User: The target is a DUF4267 domain-containing protein from Coniochaeta, and the binder is an 84-residue minibinder.

Target: MPYLQPSTWRILGLSVGAGYAGFGVWMALFPRHAAKTIFGYEGPESTEAGKMVSLLHQLLGSRDLTLAATIFIFLYRRQEKAAGMVIVSGTTLCYADAIGIYVRRGFAPALQLFTGASIWAAVGFGLMSSTTERVIKVT

Starting design: SELEKIAEEYMELDPEADPVYDEMQALADEADEVEEAEAAGEDPGVIDYRKSEIAKRFPVIMAKIDDVEARRAEIDRRDAEARA

Predicted complex (target, then binder):
């Protein structure tokens, strides 16, 4: 695998953090739009079911905002290995989301999320490398 | 040399990245505040205004992120070619 500059791994990690922040903002503040676009919910909002959908999207948004904050904090503190561990662990949530999207919207949109999550996992593993960490510390 | 030009380009770009991602973190923090204010029952009109301002800022910040990442990727590509 070709060697990447240490600052490139940090920028890739910040991009993952920005991705979680974006999904978090979307679901937390615009839960109706997110429910329709991400998971294909078309039901009325005033029913008990619609109210539950809005609440659950707010909770999903808070989850993603928390992951974003954690990733940013670790990268700001120059704790790249810890950020990588959070990113890898967080992809289990993304794979769970892909299953939900498959059930609601079918294979193609689920595959798109699965692919994105796999790219994020690769970034996480790259940040976790102890060999890269030692090379970086020589500076 | 080409490697010296590439190193200079990294040095010029690197300090631009953190402020852009700081903008995204600040937007996310503001979204948390708006969510808390909405849960606390603050005026729906004020809440809607704050949400719409976040929605306007979001694509601007994402465009800055895309630009930093695209410029970085091009420098990385040239670095790999120069070292081949």

How does it sit?

Model: Its two helices lie against a largely helical, nonpolar surface. Binder Y21, M24 and F58 cover target L14, A18, A21 and G22. At one end, binder V34, K51 and I54 gather around target L29; at the other, binder R72 and D76 hydrogen-bond to target T8. Nothing here has been made or tested, so all structures and binding effects are computed.

User: Binder E35 hydrogen-bonds to target S62, and binder I54 rests on target L29. Is the E35L, I54Y variant predicted to be the better binder?

Model: No, it is predicted far worse, with no reliable placement. Leucine cannot make that hydrogen bond and tyrosine may crowd L29, but either could be responsible.

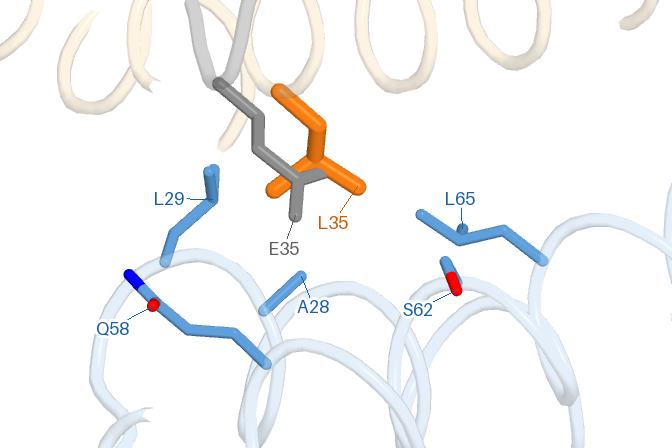
E35L near target L29, S62 and L65, with the old side chain gray, the new one orange and target residues blue. Here and below, any dashes link polar atoms that lie close in one sampled model; the text goes by what most predictions agree on, which may be fewer bonds.

User: A55 grazes target F30, while D76 hydrogen-bonds to target T8. Do A55I and D76W weaken predicted binding?

Model: Yes, greatly, and the pose becomes uncertain. Both add bulk, and tryptophan may fit poorly beside the small, polar T8.

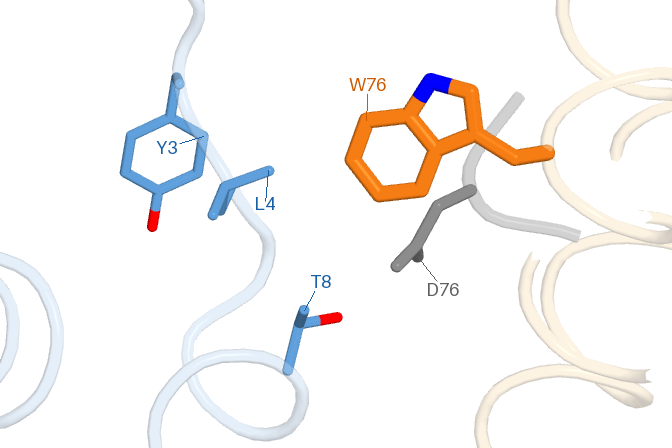
D76W overlaid on the earlier pose, near target L4 and T8.

User: K51 lies against target L29 and F30, hydrogen-bonding to the L29 backbone. What is the expected outcome of K51N with E35V, at the S62 contact?

Model: Probably diminished binding, with no dependable pose. Asparagine may be too short to replace lysine, and valine cannot hydrogen-bond to S62.

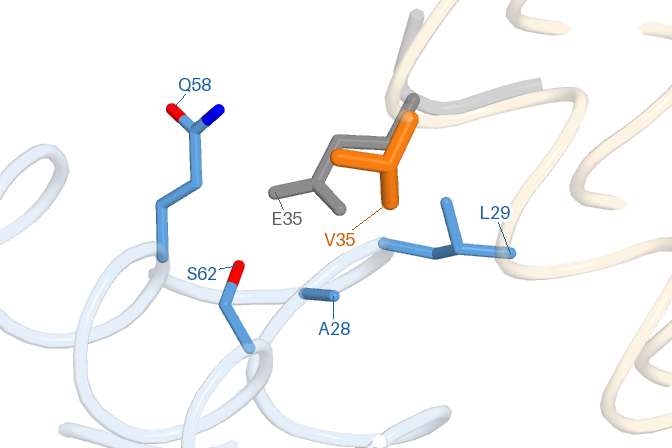
E35V overlaid on the earlier pose, near target L29 and S62.

User: Q25 leans on target F72, and I75 has no lasting contact. Do Q25E and I75L make the modelled binder stickier?

Model: No, less sticky. It docks differently, with E25 forming a salt bridge to target R134 and L75 still unengaged. A charge may be unwelcome beside the nonpolar F72.

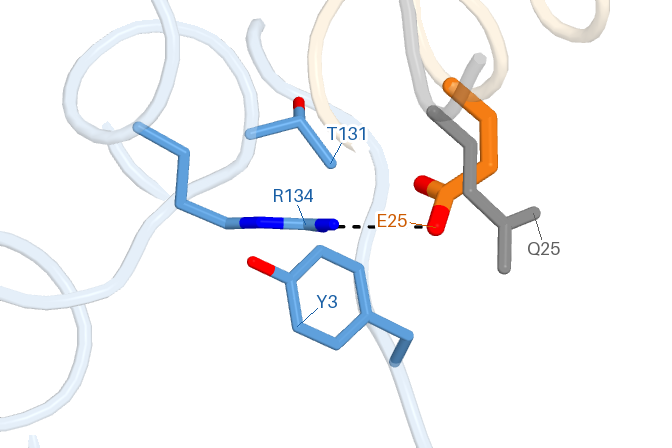
Q25E near target T131 and R134, with the old binder overlaid on the new pose.

User: Y10 rests against target Q5, which R83 only brushes. Is the Y10L, R83S variant predicted to be better?

Model: No, worse. L10 hardly reaches Q5 and S83 loses touch, suggesting that the shorter side chains leave it less covered.

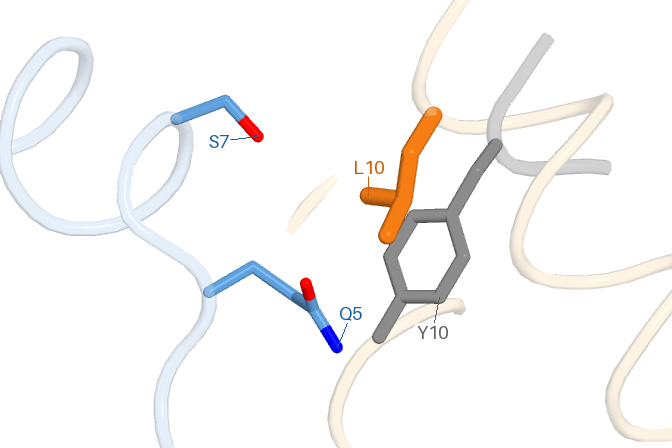
Y10L near target Q5 and S7.

User: D14 lightly touches target S7, as I65 does target A18. Do D14E and I65V weaken predicted binding?

Model: Yes, sharply, leaving no trustworthy pose. Such faint contacts do not explain so large a loss.

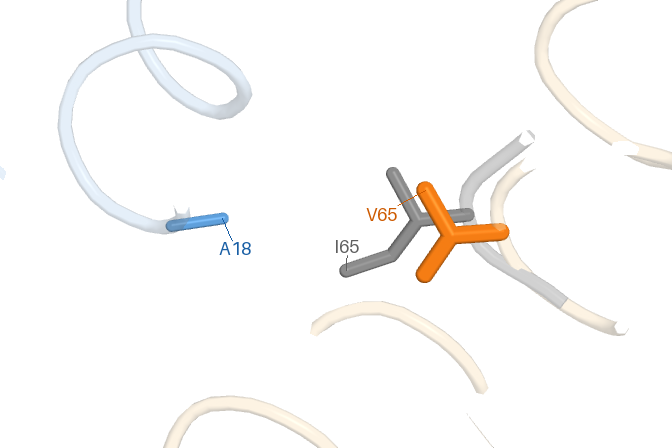
I65V overlaid on the earlier pose, near target A18.

User: A28 skims target A21, V25 and L65; D79 hydrogen-bonds to target Q5, with R83 nearby. What is expected of A28I, D79Y and R83Y?

Model: Probably much diminished binding, and placement is unreliable. Isoleucine may overfill the space between helices, though the tyrosines could also disturb Q5.

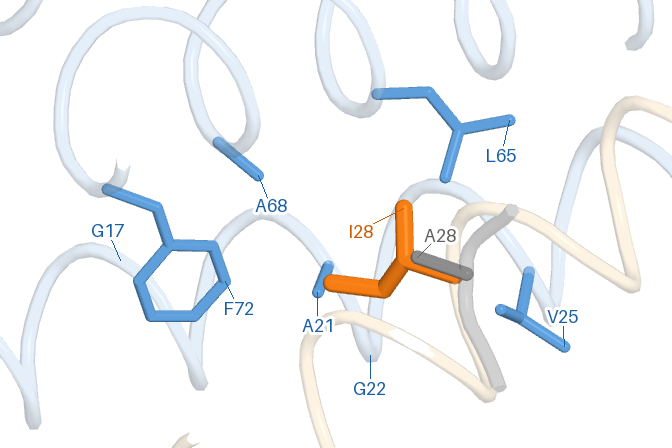
A28I overlaid on the earlier pose, near target A21, V25 and L65.

User: Y21 covers target L14 and A18 and hydrogen-bonds to S15. R72 hydrogen-bonds to target S7 and T8 and touches I11. Do Y21T and R72Y make the modelled binder stickier?

Model: Yes, stickier, and this becomes the working design. The pose shifts: T21 meets target L14 and F72, and Y72 lies on target S7 and I11. Binder D18 gains target Y76 and a salt bridge to R78, and binder D14's backbone hydrogen-bonds to target R10, while binder A31 eases off target V25. The smaller threonine may let the helix reseat, but neither substitution is tried alone.

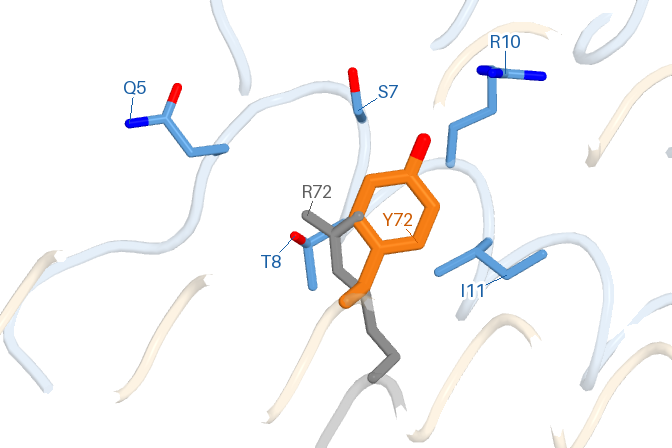
R72Y near target S7, T8 and I11.

User: L3 has no consistent contact, and E38 just reaches target Q58. Is the L3I, E38H variant predicted to beat the working design?

Model: No, it is predicted far worse and cannot be placed reliably. These peripheral contacts offer no explanation.

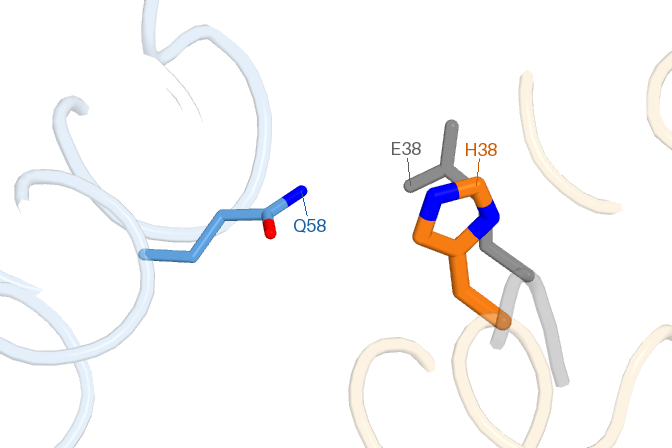
E38H near target Q58.

User: E4 touches target V138, A31 skims target V25, L29 and L65, and E35 still bonds to target S62. Do E4S, A31M and E35M weaken predicted binding?

Model: Yes, severely, with no clear pose. Methionine may be too large at 31, although the other changes also give up contacts.

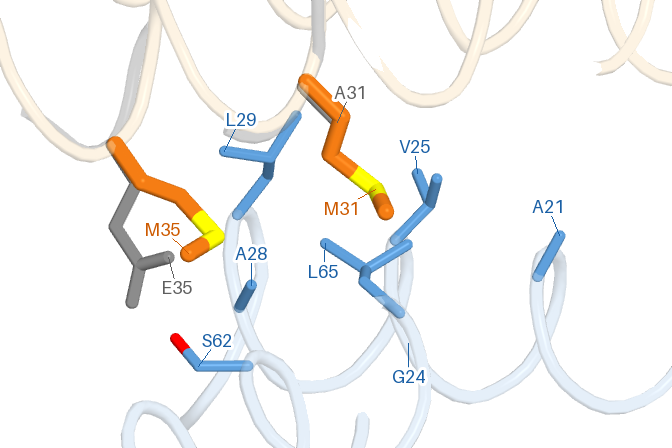
A31M and E35M overlaid on the earlier pose, near target V25, L29, S62 and L65.

User: Q25 now rests on target A69 and F72. E69 touches target I11 and hydrogen-bonds to S15. What is expected of Q25Y with E69R?

Model: Probably improved binding, so both join the working design. Y25 adds target I73, while R69 keeps both contacts despite the reversed charge. Binder A31 gains target L65, and binder F58 gains target A21. An aromatic ring plausibly suits that nonpolar patch, though the credit cannot be divided.

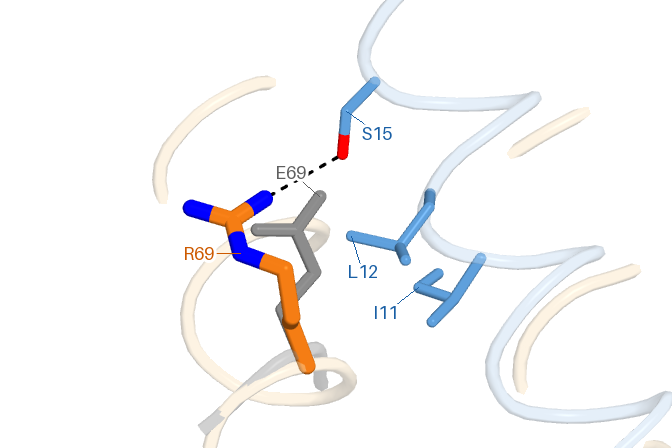
E69R near target I11, L12 and S15.

User: R69 holds target I11 and S15, and Y72 covers target S7 and I11. Do R69K and Y72R make the modelled binder stickier?

Model: No, far less sticky. It adopts another pose, in which neither residue keeps a stable contact. Disturbing both partners of I11 may release this end.

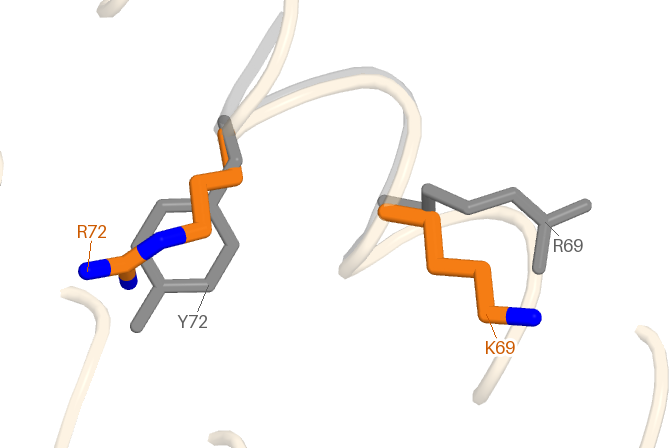
Y72R and R69K, with the old binder overlaid on the new pose.

User: M24 contacts target A18, A21 and F72; I54, target V25 and L29; and F58, target A18, A21 and G22. Is the M24V, I54M, F58I variant predicted to be better?

Model: No, far worse, without a credible pose. Target alanines and glycine offer little side chain, so the smaller valine and isoleucine may leave gaps.

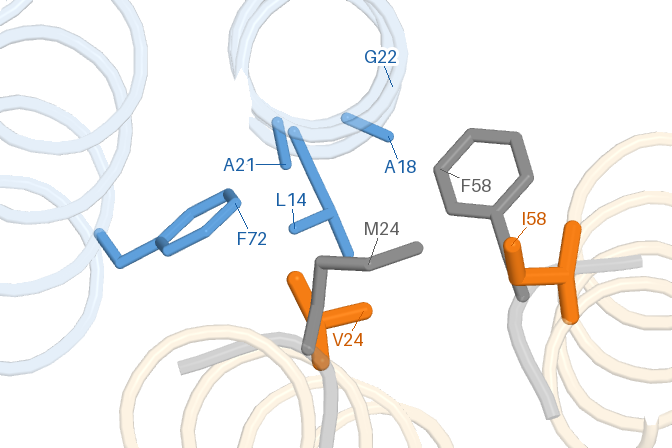
M24V and F58I overlaid on the earlier pose, near target A18, A21, G22 and F72.

User: V20 sits on target L14, E38 brushes target Q58, and R69 holds target I11 and S15. Do V20Q, E38M and R69K weaken predicted binding?

Model: Yes, greatly. The pose shifts and none of them stays engaged. Binder D14, D18 and T21 also lose contacts with target R10, Y76 and L14, respectively. Lysine again fails to hold S15, perhaps lacking arginine's reach, but polar glutamine beside L14 is also suspect.

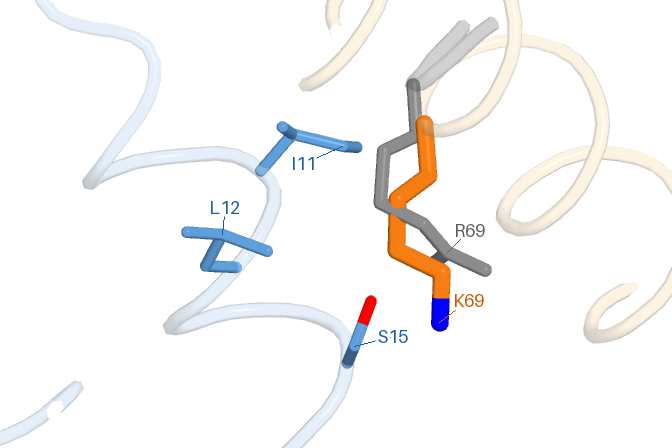
R69K near target I11, L12 and S15.

User: L3 grazes target I136 and K137, while A31 and D32 rest on target L65. What is expected of L3A, A31V and D32S?

Model: Probably much diminished binding, with uncertain placement. As with methionine, extra bulk at 31 may obstruct a close approach, though neither is tried alone.

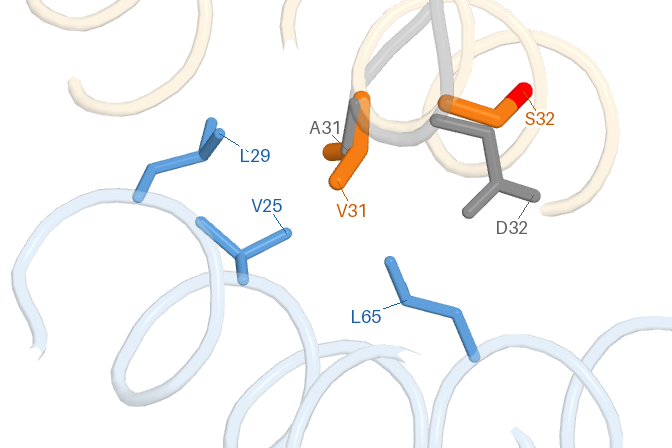
A31V and D32S overlaid on the earlier pose, near target V25, L29 and L65.

User: D14 hydrogen-bonds to target S7 and, through its backbone, R10. D22 has no regular partner, and E35 bonds to target S62. Do D14E, D22A and E35S make the modelled binder stickier?

Model: Yes, stickier, and all are kept. E14 retains the backbone bond and trades S7 for salt bridges with target R10 and R78, probably through its longer reach. A22 grazes target Y76, S35 grazes target A28 and L29, and binder F58 leaves target A18. Apparently the S62 bond is dispensable here, and D14E does not itself rule out a good design.

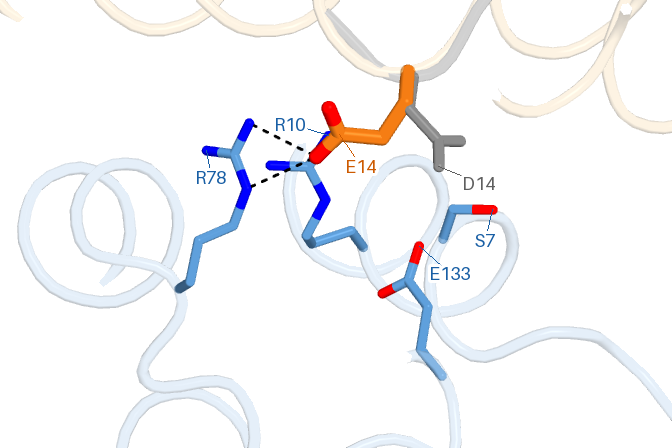
D14E near target S7, R10 and R78.

User: Which design is best overall?

Model: This last one, carrying D14E, Y21T, D22A, Q25Y, E35S, E69R and R72Y. It is predicted to bind far better than the start, with a confidently modelled interface.

Final design: SELEKIAEEYMELEPEADPVTAEMYALADEADEVSEAEAAGEDPGVIDYRKSEIAKRFPVIMAKIDDVRARYAEIDRRDAEARA

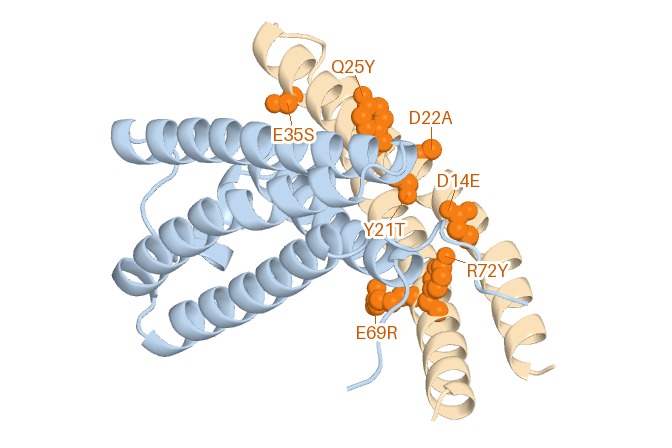
The final complex, with the target pale blue, the binder pale orange and changed side chains as orange spheres.

User: What does this target want from a binder?

Model: The predictions favor a nonpolar center with polar edges. Binder M24 and F58 supply bulk over target A18, A21 and G22, with a small T21 and aromatic Y25 against target F72. Acidic binder residues at 14 and 18 pair with target R10 and R78. Binder R69 and Y72 cover target I11, while binder D76 and D79 hydrogen-bond to target T8 and Q5. At the far end, binder V34, K51 and I54 surround target L29.

The predictions disfavor added bulk at binder 28, 31 and 76, nonpolar replacements at 35, smaller residues at 24 and 58, an acid at 25 and lysine at 69. Every design changes several positions together, so these preferences remain inferences.